# Mutating a minibinder against an ImmA/IrrE family metallo-endopeptidase

The starting design is a 64-residue minibinder with a long N-terminal loop and two helices, set against an ImmA/IrrE family metallo-endopeptidase from Parerythrobacter. Every structure and outcome here is computed, and none rests on a binding measurement.

Target sequence: MEACNWQEPGGLPEVNRMVDFIEGLGIEVFVDTVPDAEEMGMTIRKGAIIIDPAAPVYPGDLLHEAGHLAVADPQQRATMEQMSDDPGEEMAAIAWSAAATVPCEITLEVLFHDMGYKGHAASLRMNFSQGNFLGVPMLAMWDMTAELHRPTPDMPAYPRMTRWLRGGDPVA

Starting binder: MKRNSFFFLYHKGGGRKITDEIRDEFVKFIEKISKNASPERKKQLKLMVEFVEEIMKEQEEEEQ

A model of the two together, with the target as the first chain:
């Protein structure tokens, strides 16, 4: 991780906490050359996150990439070579990443940085800070969490996650 | 090999655009799962559609 070109907001402390969390779920993170890194310095290869050490990369994007892997079809996750372009899965990945800020001890400012999200990072920070959690219905459909109005004893409401991987085991 | 997330971009205006086809497929999916949904779930699903439409509106403005 030290070899990478991390851009603010956030730095190595946040990066190391996010990598520890992601790898604790069974998702590997590697540093390697990424083709066309100037457009995207992070990618997915065979179900792993790959970071190009020569490209500018943002710490919060680790959780966004992990979110795409986490919400992916479990039968296809291990062979996944790219992020989904489905808006529903995208918003599910966003909601997943916001929930992951709690165990990673990072801020929404680090997660939803202004160089991403098609210029909507400020809107995402506001919505998620105010309890307007875009994407939660998708996570609930996959039994990863409960919607705010439908918690159960076995599945508390978002942002508490019962499963960090779609199709995976519940947290202890 | 070059697949960008609609929301995962280095800066505003980069990456892939939400096409009319992608929006229409998404809206059809949302309509299907909304049919028997509770009022609270319908509200959340509507916010998701509105967010997609807001992104598309910004895409059009950038083309000007």
């Amino acid at each position: 991780m030290e070899a990478c070109n991390w851009q603010e907001p956030g730095g190595l402390p946040e990066v190391n906490r996010m990598v520890d969390f992601i790898e604790g779920l069974g998702i590997e993170v590697f540093v390697d050359t990424v083709p066309d890194a100037e457009e995207m310095g992070m990618t997915i290869r065979k179900g792993a996150i790959i970071i190009d050490p020569a490209a500018p990369v943002y710490p919060g994007d680790l959780l966004h990439e992990a979110g795409h892997l986490a919400v992916a079809d479990p039968q296809q996750r291990a062979t996944m070579e790219q992020m989904s372009d489905d808006p529903g899965e995208e918003m599910a990945a966003i909601a997943w990443s916001a929930a992951a800020t709690v165990p990673c001890e990072i801020t929404l400012e680090v997660l939803f940085h202004d160089m991403g999200y098609k210029g909507h990072a400020a809107s995402l920070r506001m919505n998620f800070s105010q309890g307007n959690f875009l994407g939660v219905p998708m996570l609930a459909m996959w039994d990863m969490t409960a919607e705010l109005h439908r918690p159960t004893p076995d599945m508390p409401a978002y942002p508490r996650m019962t499963r960090w991987l779609r199709g995976g085991d519940p947290v202890a | 090999m070059k697949r960008n997330s609609f929301f995962f971009l280095y800066h505003k205006g980069g990456g892939r655009k939400i096409t009319d086809e992608i929006r229409d497929e998404f809206v059809k999916f949302i309509e299907k799962i909304s049919k028997n949904a509770s009022p609270e779930r319908k509200k959340q699903l509507k916010l998701m559609v509105e967010f997609v439409e807001e992104i598309m509106k910004e895409q059009e403005e950038e083309e000007q």

The binder's helices cover a largely nonpolar target surface that includes Pro87, Met91, Leu134, Pro137 and Met138, with polar contacts to His120, Glu147 and His149. Its loop reaches the target's Met40 and Glu90.

Mutations are always in the binder, and the partners named for them are in the target. Each mutant is made from, and compared with, the best design so far.

## Y10R and M48E

Q: Loop residue Tyr10 hydrogen-bonds to the backbone of the target's Glu39 and Met40. Met48, in helix 2, nestles among Met91, Gly135, Pro137 and Met138. Weaker or stronger: the binder with Y10R and M48E?

A: Much weaker, by prediction, with no reliable placement on the target. Burying glutamate among nonpolar groups is a plausible cost, though this pair cannot separate the two mutations.

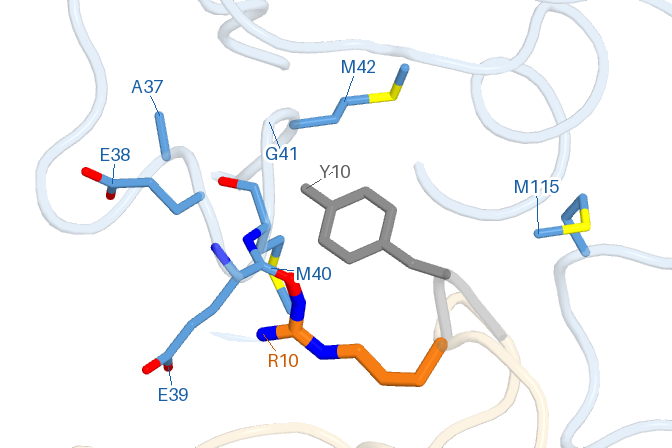
Y10R near the target's Glu39 and Met40, with the old side chain gray, the new one orange and target residues blue. Throughout, dashed lines are the polar contacts of just the one model drawn; some don't hold up in repeat predictions, and the text doesn't count them.

## K2Y and Q59W

Q: Lys2, in the loop, has no steady partner, and Gln59, in helix 2, only grazes the target's Lys118. Should I expect K2Y and Q59W to boost binding?

A: No, expect a steep decline. The binder's position becomes uncertain, which the sparse original contacts do not explain.

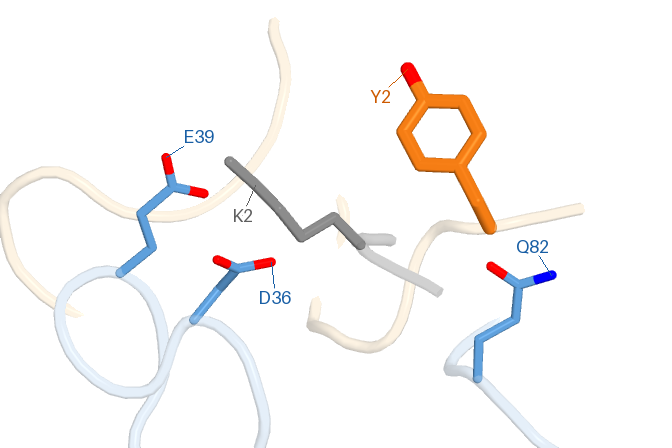
K2Y, overlaid on the earlier pose, near the target's Asp36, Glu39 and Gln82.

## F26M and F51A

Q: Phe26, in helix 1, rests on the target's Pro87, Gly88 and Met91. Phe51, in helix 2, meets Met91, His120, Leu124 and Leu134. Predict the consequence of F26M and F51A for target engagement.

A: Probably far weaker engagement, with no dependable pose. Losing both rings likely strips away much of the nonpolar cover around Met91.

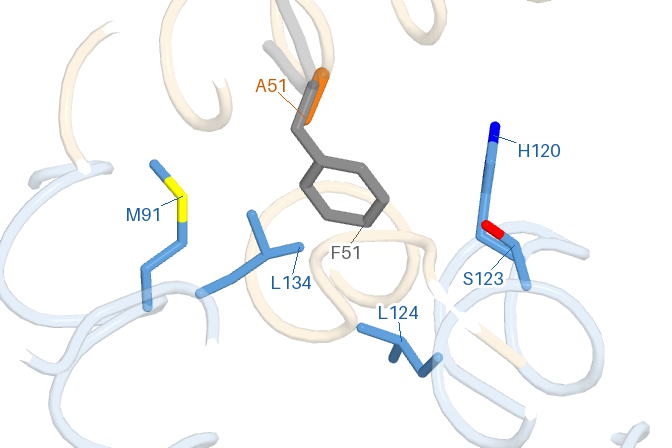
F51A, overlaid on the earlier pose, with the target's Met91, His120, Leu124 and Leu134.

## E40R and Q44R

Q: In helix 2, Glu40 lies against the target's His149, and Gln44 against Pro137. Is the pair E40R and Q44R harmful or helpful to the complex?

A: Harmful, the prediction says, and the pose is in doubt. Two long, positive side chains flanking the binder's own Arg41 may crowd this edge or repel one another.

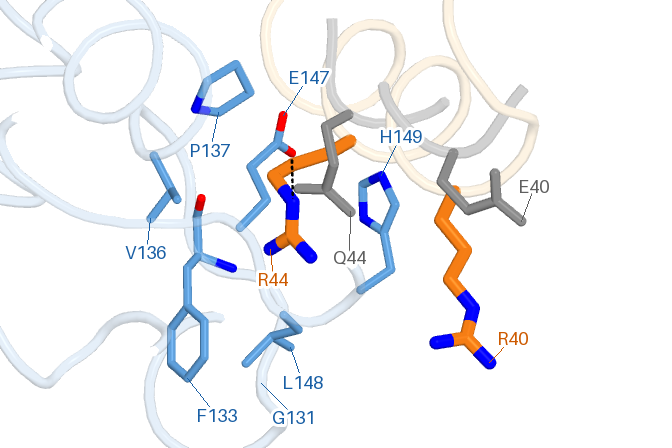
E40R and Q44R near the target's Pro137, Glu147 and His149.

## L45Y and Q59R

Q: Leu45, in helix 2, leans on the target's Pro137, while Gln59 brushes Lys118. Weaker or stronger: the binder with L45Y and Q59R?

A: Predicted to be much weaker, without a trustworthy pose. Tyrosine may be too bulky beside the proline, or arginine may sit poorly near the positive Lys118.

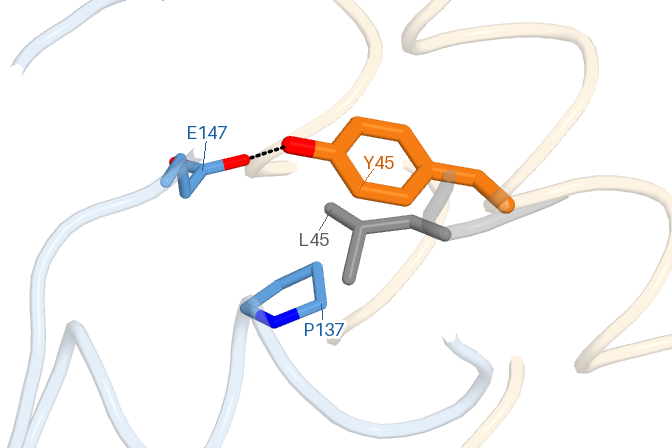
L45Y beside the target's Pro137 and Glu147.

## L9M and Q59S

Q: Loop residue Leu9 skims the target's Met115, Gly116 and Tyr117, and Gln59 skims Lys118. Should I expect L9M and Q59S to boost binding?

A: No, expect a decline. Met9 settles against Met40, Asp61, His64 and Glu65, Ser59 still skims Lys118, and the binder's Phe7 gains Pro87. These added contacts do not account for the loss: touching more of the target need not improve a design.

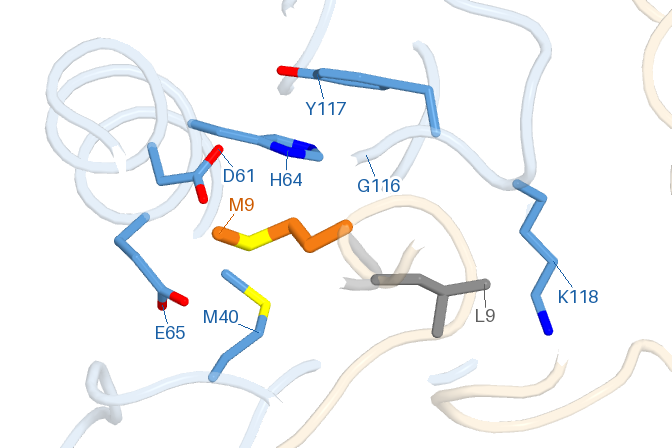
L9M with the target's Met40, Asp61, His64 and Glu65.

## F6V and F26G

Q: Loop residue Phe6 has no lasting partner, whereas Phe26 covers the target's Pro87, Gly88 and Met91. Predict the consequence of F6V and F26G for target engagement.

A: Probably far weaker engagement, and no clear pose emerges. Glycine removes the ring and tends to destabilize helices. Both mutants that replace Phe26 fare badly, suggesting that it matters, though neither changes it alone.

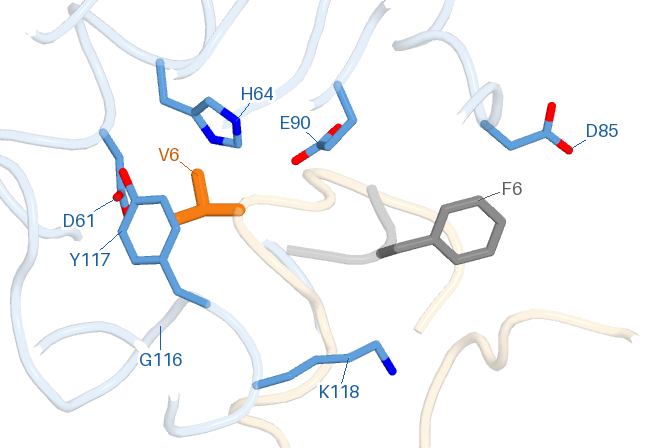
F6V, overlaid on the earlier pose, near the target's Glu90, Tyr117 and Lys118.

## Y10R

Q: Tyr10 touches the target's Glu39 and Met40 and bonds to their backbone. Is Y10R alone harmful or helpful to the complex?

A: Neither; it is predicted to be roughly neutral. Arg10 keeps contact with Met40 but loses the hydrogen bonds, so they appear dispensable. This points to M48E as the main cause of the first mutant's large loss.

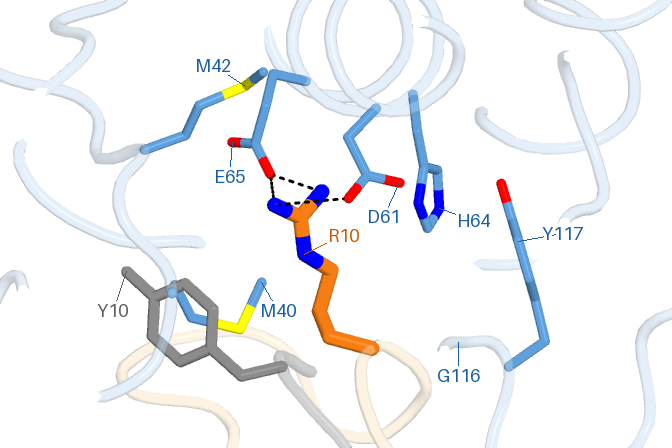
Y10R, with the old binder overlaid on the new pose, near the target's Met40, Asp61 and Glu65.

## I30M and K42L

Q: Neither Ile30, in helix 1, nor Lys42, in helix 2, touches the target consistently. Weaker or stronger: the binder with I30M and K42L?

A: Stronger, by prediction, and this becomes the best design so far. Met30 just reaches the target's Met138, Leu42 has no steady partner, and the binder's Phe51 loses Leu124. The contacts explain little; better packing within the binder is one possibility.

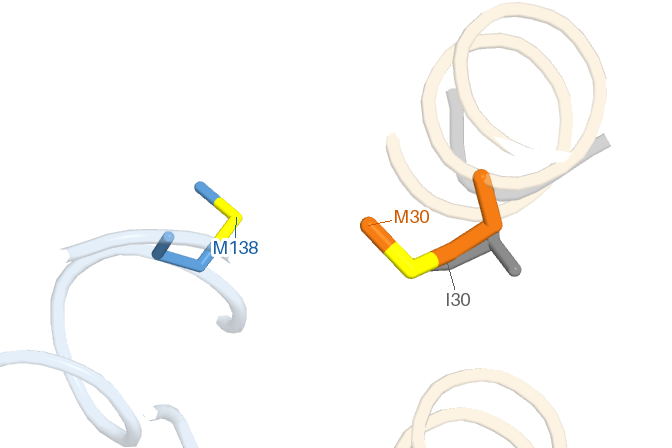
I30M beside the target's Met138.

## F7E and R16T

Q: In the current design's loop, Phe7 lies against the target's Pro87 and Glu90, and Arg16 forms a salt bridge with Asp85. Should I expect F7E and R16T to boost binding?

A: No, expect a decline. Glu7 only grazes Lys118, Thr16 has no steady partner, and the binder's Ile55 loses His120. Adding negative charge while removing positive charge probably suits this acidic stretch poorly, as may losing the ring.

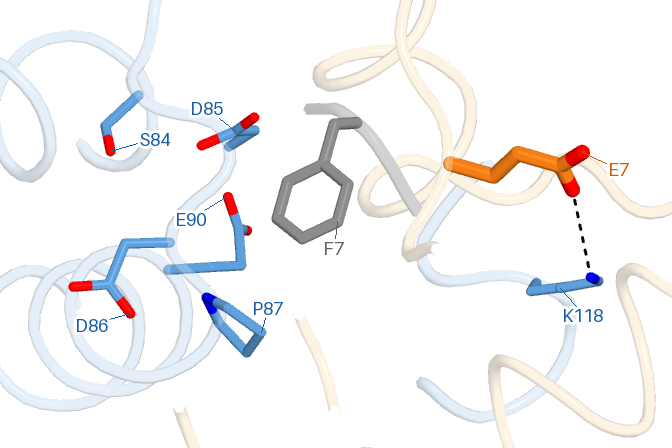
F7E near the target's Asp85, Pro87, Glu90 and Lys118.

## F29Y and E58D

Q: Phe29, in helix 1, sits on the target's Met138 and Met141. Glu58, in helix 2, hydrogen-bonds to His120. Predict the consequence of F29Y and E58D for target engagement.

A: Probably far weaker engagement, with the placement unresolved. The shorter aspartate may fail to reach His120, or tyrosine's hydroxyl may fit poorly on the rigid ring.

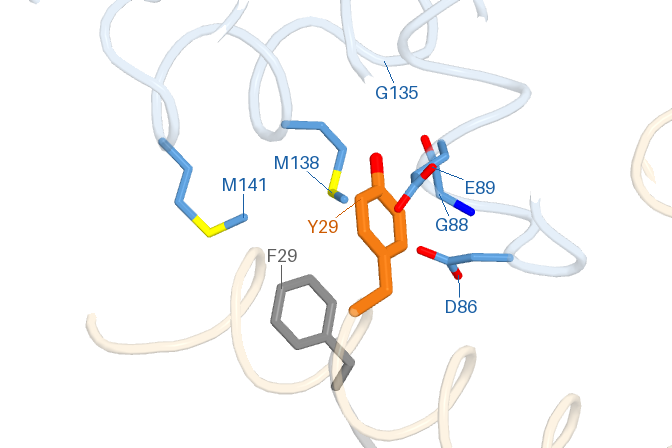
F29Y, overlaid on the earlier pose, with the target's Asp86, Met138 and Met141.

## I33L and L47M

Q: Ile33, in helix 1, now only brushes the target's Met141, and Leu47, in helix 2, brushes Leu134. Is the pair I33L and L47M harmful or helpful to the complex?

A: Helpful, as modelled, and both mutations join I30M and K42L in the best design so far. Leu33 stays in light contact with Met141, while Met47 lies against Asn132. Methionine's longer reach may help, but either mutation could be responsible.

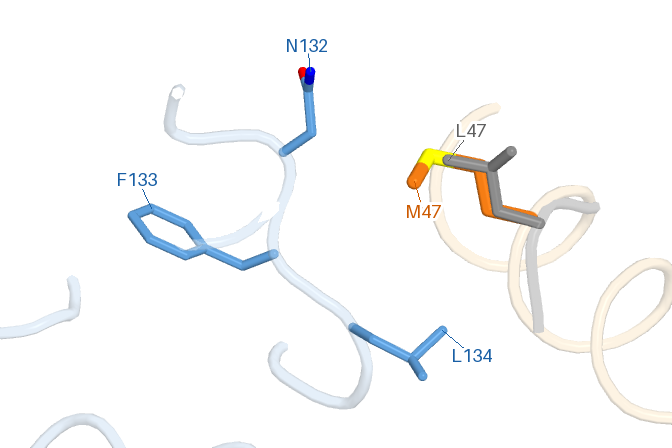
L47M with the target's Asn132, Phe133 and Leu134.

## Q44N

Q: Gln44 rests against the target's Pro137. Weaker or stronger: the binder with Q44N?

A: Predicted to be stronger, so Q44N is carried forward. Asn44 keeps Pro137 and hydrogen-bonds to the backbone of Phe133 and Gly135. The binder's Glu40 gains backbone bonds to Leu148 and His149, while its Met48 loses Pro137. Being one carbon shorter apparently positions the amide well, which would also fit the poor result with arginine here.

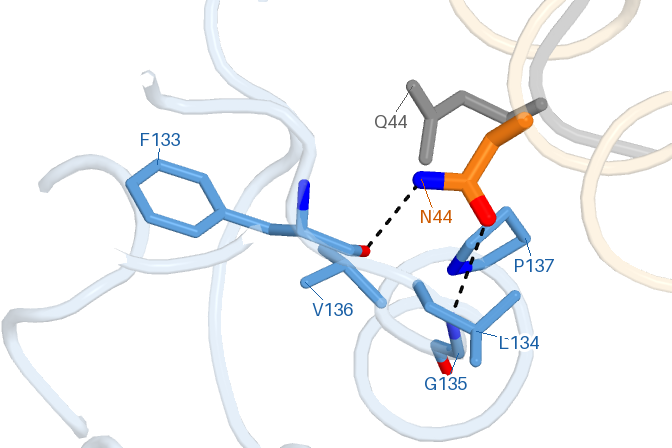
Q44N with the target's Phe133, Gly135 and Pro137.

## F6Y and Y10L

Q: Phe6 now contacts the target's Glu90, and Tyr10 contacts Met40. Should I expect F6Y and Y10L to boost binding?

A: No, expect little change, so neither is kept. Tyr6 grazes Lys118, and Leu10 moves to Tyr117. The loop seems able to swap partners at little cost.

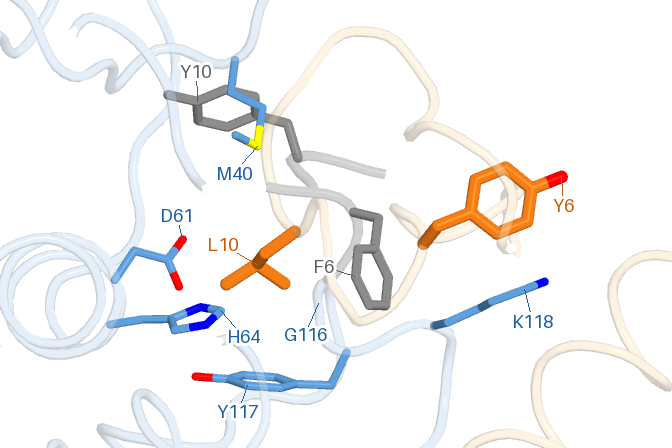
F6Y and Y10L, with the old binder overlaid on the new pose, near the target's Met40, Tyr117 and Lys118.

## F6Y

Q: Phe6 lies against the target's Glu90. Predict the consequence of F6Y alone for target engagement.

A: Probably no real change, and the best design so far stands. Tyr6 meets Met40 and hydrogen-bonds to Glu65, which may merely offset leaving Glu90.

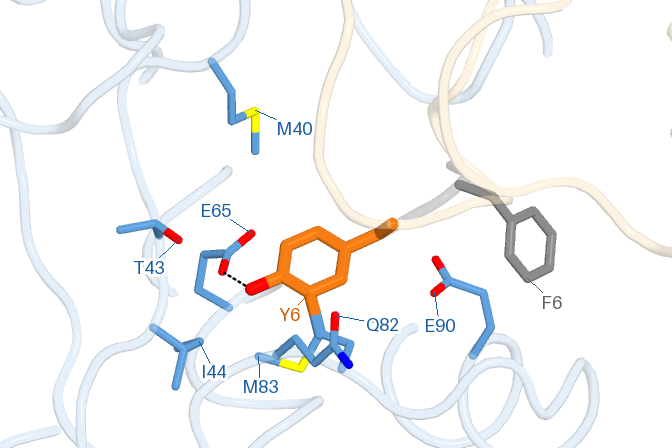
F6Y with the target's Met40, Glu65 and Glu90.

## Y10R and F29R

Q: Tyr10 touches the target's Met40, and Phe29 covers Met138 and Met141. Is the pair Y10R and F29R harmful or helpful to the complex?

A: Neither; the predicted effect is roughly neutral, and the pair is not kept. Arg10 makes a backbone-to-backbone hydrogen bond with Lys118, and the binder's Ile18 gains Pro87. Arg29 keeps Met138 and forms a salt bridge with Asp86, perhaps compensating for the lost ring.

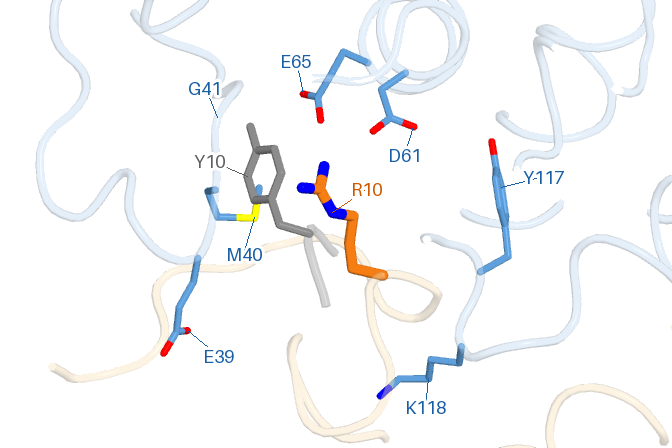
Y10R, with the old binder overlaid on the new pose, near the target's Met40, Tyr117 and Lys118.

## The resulting design

The overall best carries I30M, I33L, K42L, Q44N and L47M. It is predicted to bind far better than the start, with a confidently modelled interface.

Final binder: MKRNSFFFLYHKGGGRKITDEIRDEFVKFMEKLSKNASPERLKNLKMMVEFVEEIMKEQEEEEQ

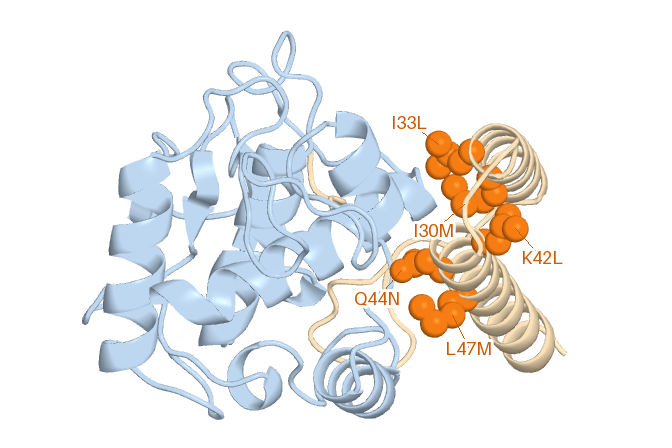
The whole final complex, with the target pale blue, the binder pale orange and the side chains that differ from the start as orange spheres.

## What this target wants from a binder

The predictions favor a nonpolar center: the binder's Phe26, Met48 and Phe51 around the target's Met91, with Leu45 against Pro137. At the rim they favor a short amide at binder position 44 to bond with the target's backbone, the only gain traced to a single mutation.

The best design also keeps Glu40 at the target's His149, Arg41 at Glu147, Glu58 at His120, and Phe7 and Arg16 along the acidic stretch. Met30 with Leu42, and Leu33 with Met47, are favored as pairs. Binder positions 6 and 10 tolerate several side chains, and position 29 accepts arginine alongside Y10R.

The predictions argue against negative charge at binder position 48, shrinking the central rings, arginines at both 40 and 44, and making the loop more acidic. L45Y, the pair F29Y and E58D, and replacements of Gln59 also deserve caution, although that evidence comes only from double mutants.